# Designing a minibinder against a Rhizobium toxin

The target was a toxin from Rhizobium, or possibly one domain of it.

Target sequence: MKKLVFSPSATSDIDQIYDYTEEKWGYERADDYVFALRDRCHALVKGIARGRKVNGIKRDYLALASGSHFIIYKDGAQTVTIIRILHQRMNIVAHL

Starting binder sequence: WFKDYDELKDYLNSDENIQKQKEKLKKQKNKKVEKLVKKLQERLKEAKSEEERKEALLRFYEARGISKVTFALVLEIVEELMQ

Structure prediction before any mutation:
Amino acid sequence: MKKLVFSPSATSDIDQIYDYTEEKWGYERADDYVFALRDRCHALVKGIARGRKVNGIKRDYLALASGSHFIIYKDGAQTVTIIRILHQRMNIVAHL
Amino acid sequence: WFKDYDELKDYLNSDENIQKQKEKLKKQKNKKVEKLVKKLQERLKEAKSEEERKEALLRFYEARGISKVTFALVLEIVEELMQ
Repeated sequence: MKKLVFSPSATSDIDQIYDYTEEKWGYERADDYVFALRDRCHALVKGIARGRKVNGIKRDYLALASGSHFIIYKDGAQTVTIIRILHQRMNIVAHL
Repeated sequence: WFKDYDELKDYLNSDENIQKQKEKLKKQKNKKVEKLVKKLQERLKEAKSEEERKEALLRFYEARGISKVTFALVLEIVEELMQ
């Protein structure tokens, strides 16, 4: 089974998502939302989920929708690396 | 993922360097640590049993994705404040 790794930027993205969600709707909703994001990331390693290629960049990144966000990741031979977690209304290319 | 809070606690206690790293972080007077202390205190005040307290601690750590050094320091401060 492939290893799941979060980049420093993705870790920061999750922290910011948590803080925003908690401020708006409380920690119970923030827990639920962020655990769902993390579960989607694990689904990539299990082969249950697969994203689409991200147009406009030279790297082989994929994007998978989860809630109001895209999980941007790289699918290597032994490792799935979560690169960023960006809101769906963001320009993905500009933030990579 | 940890099975329960006891497994997380054992993980934190197994790191021989964690105390030195906690002391270094504490001296920095980090505003993020101060924020997390307040957030954890607020969450723990709502727990009505030891089981709910352990669940809250585990979820706080895992959902937020904070480092074990940061969480260990936050936990130490919260435990002192809530004695």

Every structure and every effect on binding described here was computed, not measured.

## The binder's helices and the target's D15, E22 and F35

The first design combined K39L and E62K, and predicted affinity fell relative to the starting binder. In binder helix 3, K39 had rested against the target's E22 and formed a salt bridge with it, whereas leucine hardly reached it. In helix 4, K62 kept the glutamate's contacts with the target's F35 and R38. The binder's W1 also lost its packing. The missing salt bridge was a plausible cost, but neither change was tested alone.

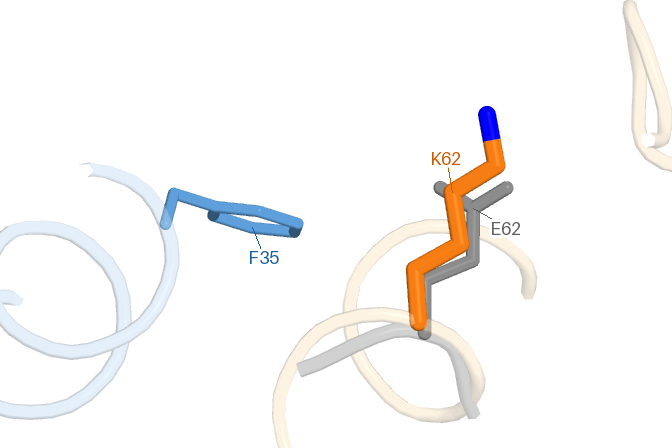
E62K beside the target's F35, with the old side chain in gray, the new one in orange and the target residue in blue. Throughout, dashed lines are the polar contacts of just the one model drawn; only those that persist from model to model count as bonds in the text.

In the modelled complex, T70K bound less favorably than its parent, the best design so far and still the starting sequence. Neither threonine nor lysine at this helix 5 position made a lasting contact with the target, so the contacts did not explain the loss.

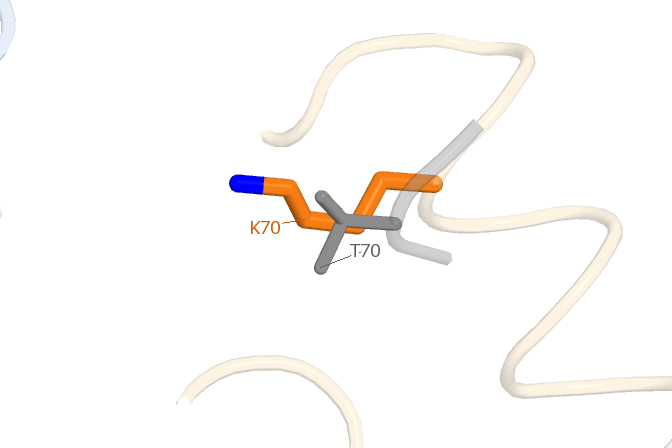
T70K, with no target residue near enough to draw.

K32R, according to the model, strengthened the interface. Arginine kept the lysine's salt bridge from helix 3 to the target's D15, and its broad guanidinium group may have suited that carboxylate better. Nearby, the binder's R64 gained a bridge to D15 as well, and its K39 traded packing against target E22 for a bridge to target E23. Less attractively, the binder's E42 now lay near the like-charged E22. K32R was carried forward.

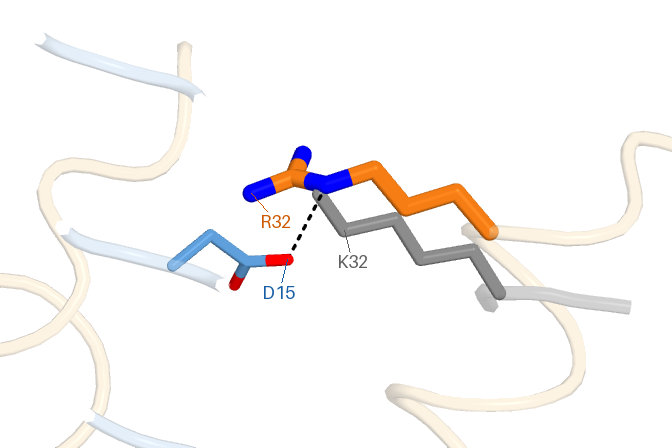
K32R and the target's D15.

For E62N, the predicted effect on binding was a decrease from this new parent. Asparagine still lay against the target's F35, but the backbone hydrogen bond between position 62 and the target's R38 disappeared, as did the bridge from binder K35 to target D15. The shorter side chain may have let the binder settle differently in this particular sequence.

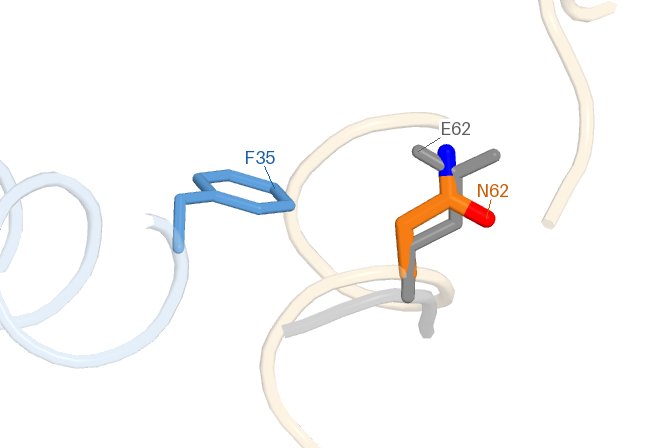
E62N and the target's F35.

What E42D and E62M produced together was essentially unaltered predicted binding, and neither was kept. The shorter aspartate withdrew from the target's E22 without finding another partner, while methionine preserved the contacts with target F35 and R38. Any relief from repulsion may have been offset by the loss of bridges from binder K35 to target D15 and from binder K39 to target E23.

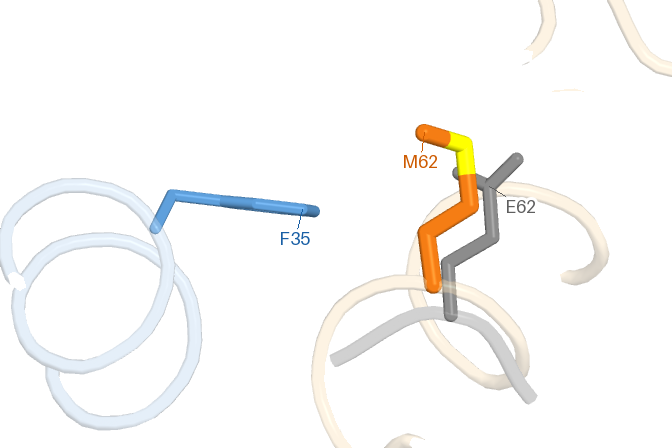
E62M and the target's F35.

## The loop after helix 4 and the target's acidic face

Following R64M, predicted binding was greatly reduced. From the loop after helix 4, the parent's R64 had lain against the target's Y18 while bridging to its D15, D19 and E22. The variant could not be placed on the target with confidence. Methionine offered a long, flexible chain but no charge, which suggested that this acidic cluster needed a positive partner.

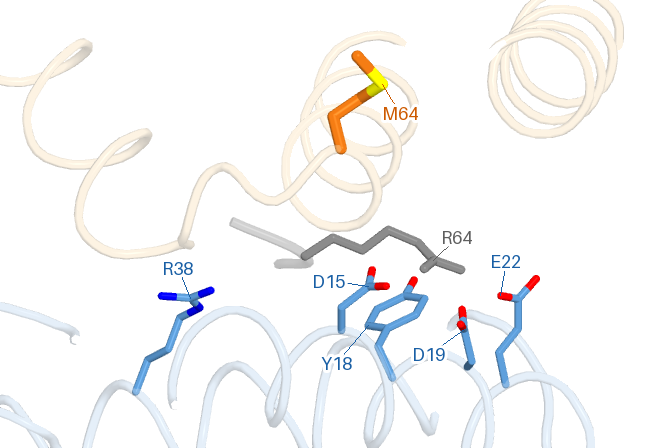
R64M laid onto the parent's pose, with the target's D15, Y18, D19, E22 and R38.

With K39Y and R59M on the binder, computed affinity dropped far below the parent's, and no reliable binding mode emerged. Binder K39 had bridged to the target's E23, and binder R59, in helix 4, had both packed and paired with the target's D31. Removing positive charge from both helices was probably too much for so acidic a surface, although this design could not apportion the loss.

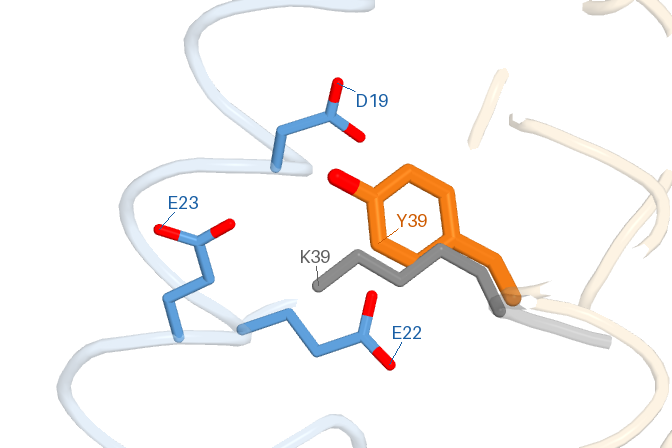
K39Y with the target's D19, E22 and E23.

The G65R variant bound less favorably than the parent in the calculations. The loop glycine had only grazed the target's R38. Arginine reached the target's F6 and I14, but put its positive charge beside R38, and the binder's A63 lost its backbone hydrogen bond to that residue. Repulsion, or the loss of glycine's backbone freedom, may have outweighed the new packing.

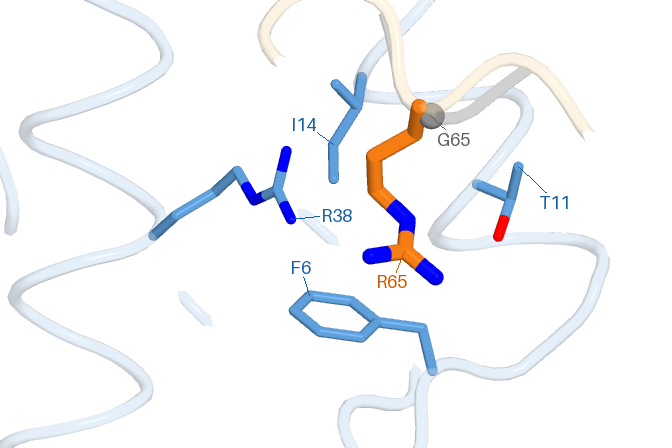
G65R among the target's F6, T11, I14 and R38.

## Helix 3, the target's D31 and the binder's outer surface

The model indicated that K35E with R43F weakened the interface severely, leaving the binder's position uncertain. Binder K35 had bridged to the target's D15 and D19, where a glutamate would face its own charge. Binder R43 had hydrogen bonded to the target's Y18, leaned on its Y27 and paired with its D31. Phenylalanine could in principle replace only the packing, so either change could have done the damage.

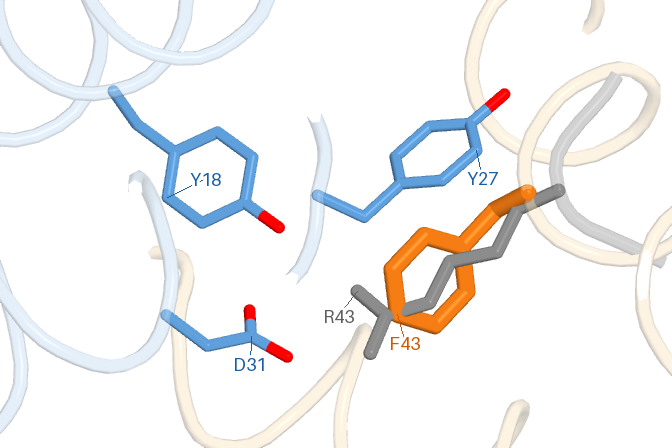
R43F laid onto the parent's pose, with the target's Y18, Y27 and D31.

For R32L with R43K, the computed result was a large decrease in binding. Leucine gave up the salt bridge to the target's D15. Lysine retained the contacts with target Y27 and D31 but not the hydrogen bond to target Y18, and the binder's R64 lost its bridge to target E22. Charge alone may therefore have been insufficient at position 43, though the accompanying change at 32 left that unproven.

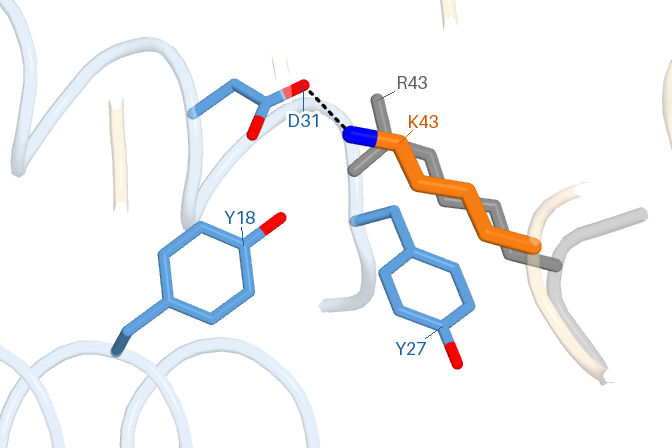
R43K with the target's Y18, Y27 and D31.

What K35I and K39Y produced was much weaker predicted binding, with no trustworthy arrangement of the complex. These binder lysines, a helical turn apart, had paired with the target's D15 and D19 and with its E23, respectively. A branched hydrocarbon and an aromatic ring were presumably poor partners for that row of carboxylates.

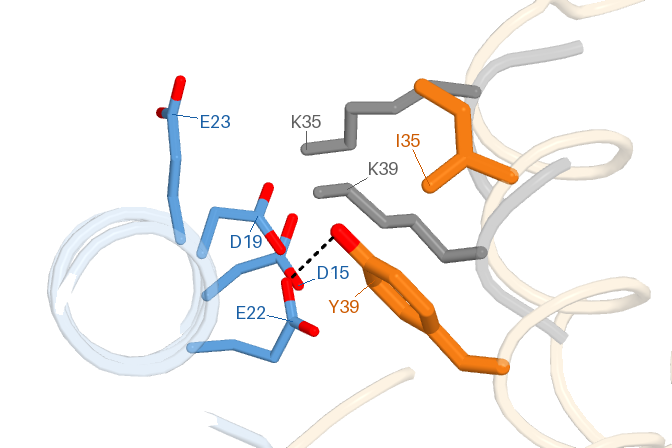
K35I and K39Y with the target's D15, D19, E22 and E23.

After Q83N, modelled binding was about the same, and the parent stayed. This was the binder's C-terminal residue, and neither amide engaged the target in any sustained way, consistent with the lack of effect.

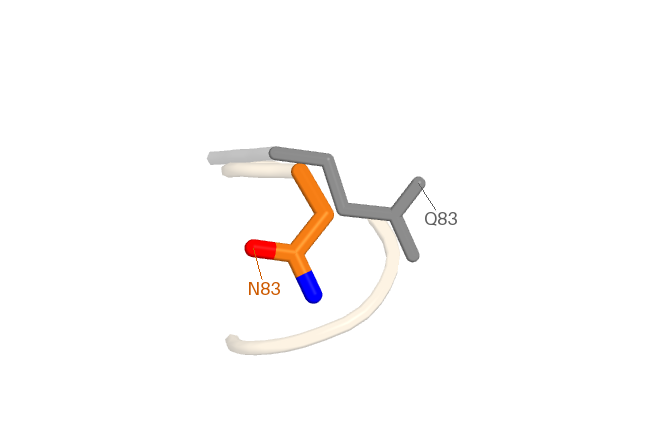
Q83N, with no target residue close enough to show.

R43Y lowered predicted affinity sharply, and the model found no convincing placement for the binder. Here position 43 was changed alone. Tyrosine could in principle pack and donate a hydrogen bond, but it could not reproduce the salt bridge to the target's D31. The site between target Y18, Y27 and D31 seemed to call for arginine's combination of reach, flatness and charge.

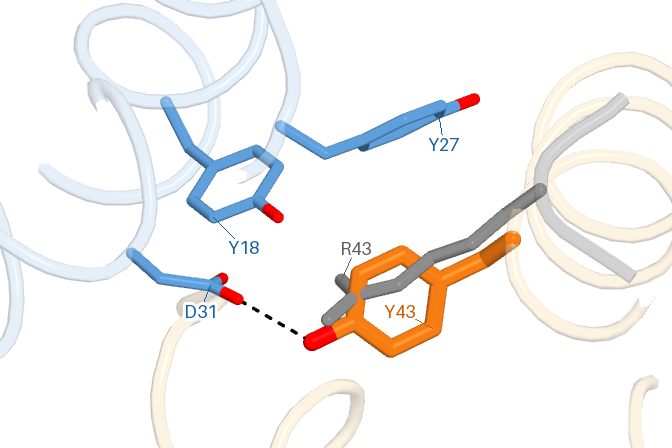
R43Y with the target's Y18, Y27 and D31.

In the computed complex, the design with K35Q and V78A bound about as favorably as the parent, which was retained. Glutamine lost the bridges to the target's D15 and D19, while position 78, in helix 5, had no regular target contact before or after. The binder's R32 and K39 both picked up target D19, with K39 leaving target E23. Neighboring positive residues apparently could cover for K35.

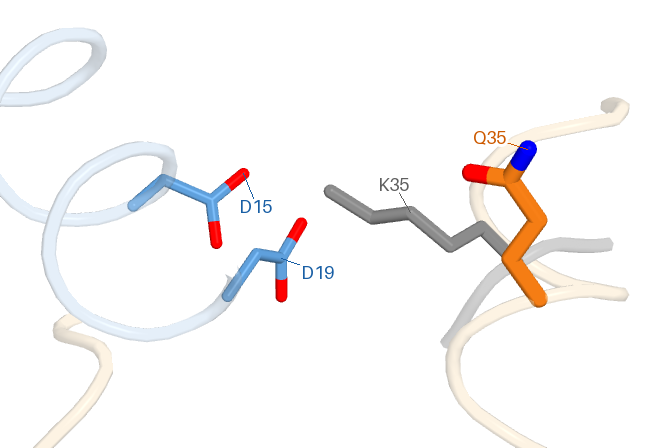
K35Q with the target's D15 and D19.

R59M on its own weakened the modelled interface. Methionine still touched the target's D31 and also lay against its F35, but the salt bridge to D31 was gone, and the added packing seemed not to repay it. The loss was milder than when K39Y had accompanied R59M, suggesting that the tyrosine had contributed to that earlier, larger drop.

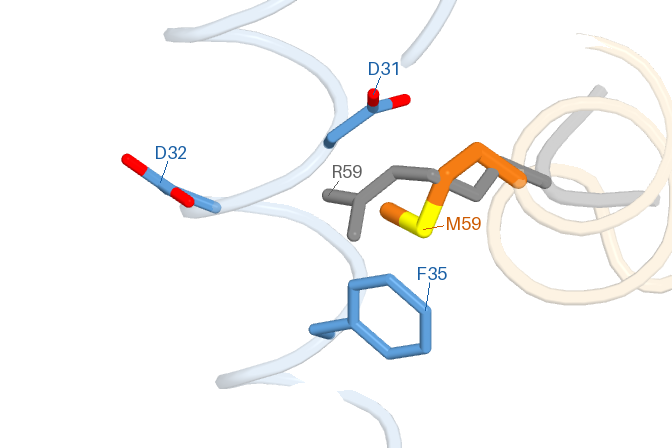
R59M with the target's D31, D32 and F35.

## Around the target's Y18, Y27 and F35, and out to helix 2

For E42F, the predicted effect on binding was an increase. The helix 3 glutamate had sat close to the target's E22, whereas phenylalanine packed against the target's Y27. The change thus exchanged a likely repulsion for an aromatic contact, although binder K39 lost its bridge to target E23. E42D had also ended the close approach, without a net gain alongside E62M, so the ring itself probably mattered. E42F joined K32R in the parent.

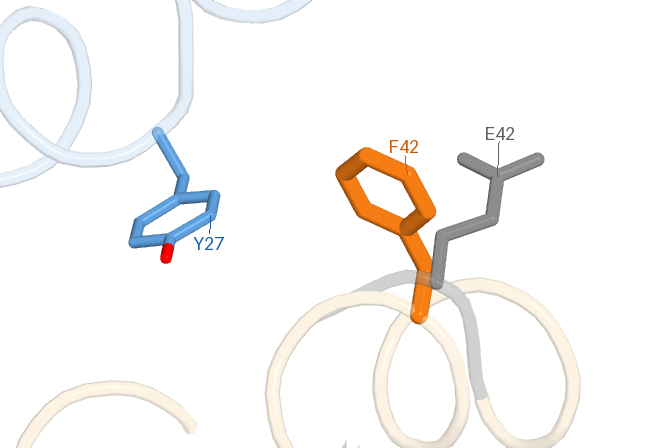
E42F and the target's Y27.

What came of E46K with R64P was far weaker predicted binding, and the complex was too uncertain to read. Binder E46 had packed against and hydrogen bonded to the target's Y27. Proline at 64 removed the arginine serving target D15, Y18, D19 and E22, and would also constrain the loop. Given R64M, that change could have sufficed, so the effect of E46K remained unknown.

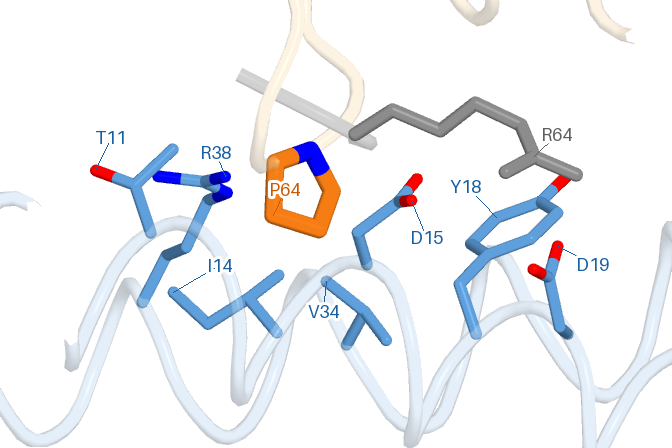
R64P laid onto the parent's pose, with target residues including D15, Y18, D19 and R38.

Following K20R, computed binding was essentially unaltered, and the change was not kept. The same substitution had helped at position 32, opposite a target aspartate, but here in helix 2 neither side chain had a steady partner on the target.

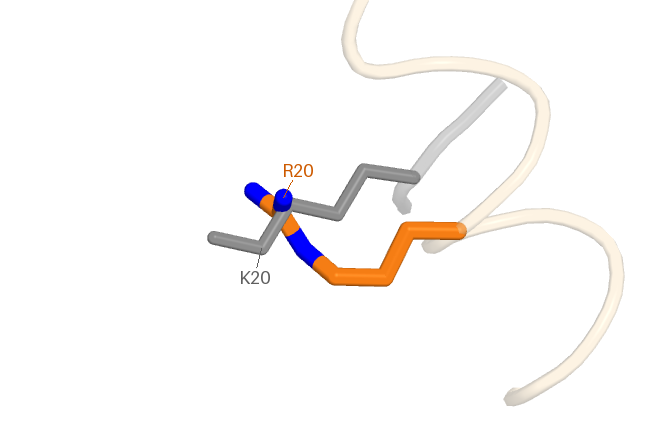
K20R, with no target residue within drawing range.

With W1M and E62N together, predicted affinity rose above the parent's, and both were kept. Methionine at the binder's N terminus packed against the target's F35, as tryptophan had. N62 also touched F35 and this time preserved the backbone hydrogen bond to target R38. E62N alone had hurt an earlier parent, so its effect may have depended on M1 or F42, or W1M may have supplied the gain. The unchanged contacts did not settle the question.

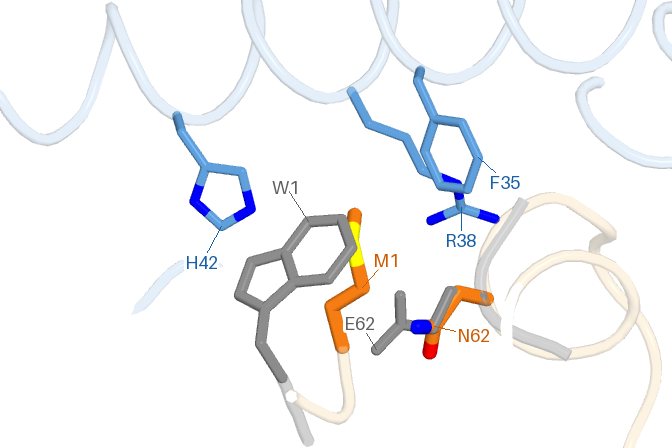
W1M and E62N with the target's F35, R38 and H42.

## The interface as a whole

The best design carried W1M, K32R, E42F and E62N. It was predicted to bind far better than the starting binder, with a confidently modelled interface.

Final binder sequence: MFKDYDELKDYLNSDENIQKQKEKLKKQKNKRVEKLVKKLQFRLKEAKSEEERKEALLRFYNARGISKVTFALVLEIVEELMQ

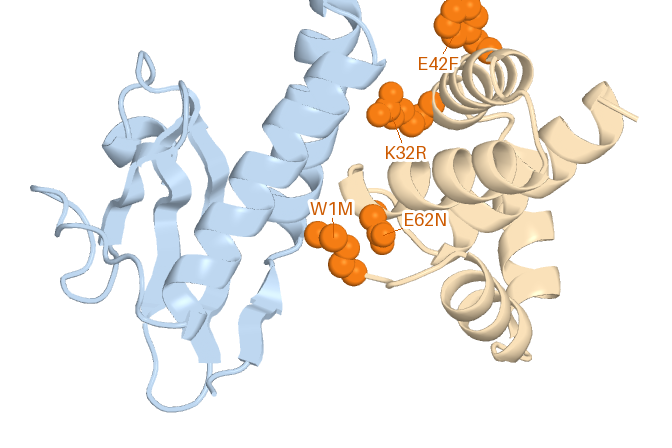
The whole final complex, with the target in pale blue, the binder in pale orange and the side chains that differ from the start as orange spheres.

The predictions favored long, positive binder side chains across the target's D15, D19, E22 and D31. The clearest cases were binder R43 and R64, each combining salt bridges with packing against a target tyrosine. Arginine was also preferred to lysine at binder position 32 and to methionine at 59. Every design that replaced the binder's K39 fared worse, though always with a second change, while its K35 could give way to glutamine when neighbors took over.

Around these charges, the predictions favored packing against the target's aromatic residues: binder F42 and E46 against target Y27, and binder M1, N62 and A63 against target F35. Backbone hydrogen bonds joined binder positions 62 and 63 to the target's R38, and the best side chain at 62 appeared to depend on context.

The things to avoid, by these predictions, were trading the binder's interfacial arginines for hydrophobic or aromatic residues, leaving a glutamate beside the target's E22, and replacing the binder's G65 with a large positive side chain next to the target's R38. Changes away from the interface brought no predicted gain.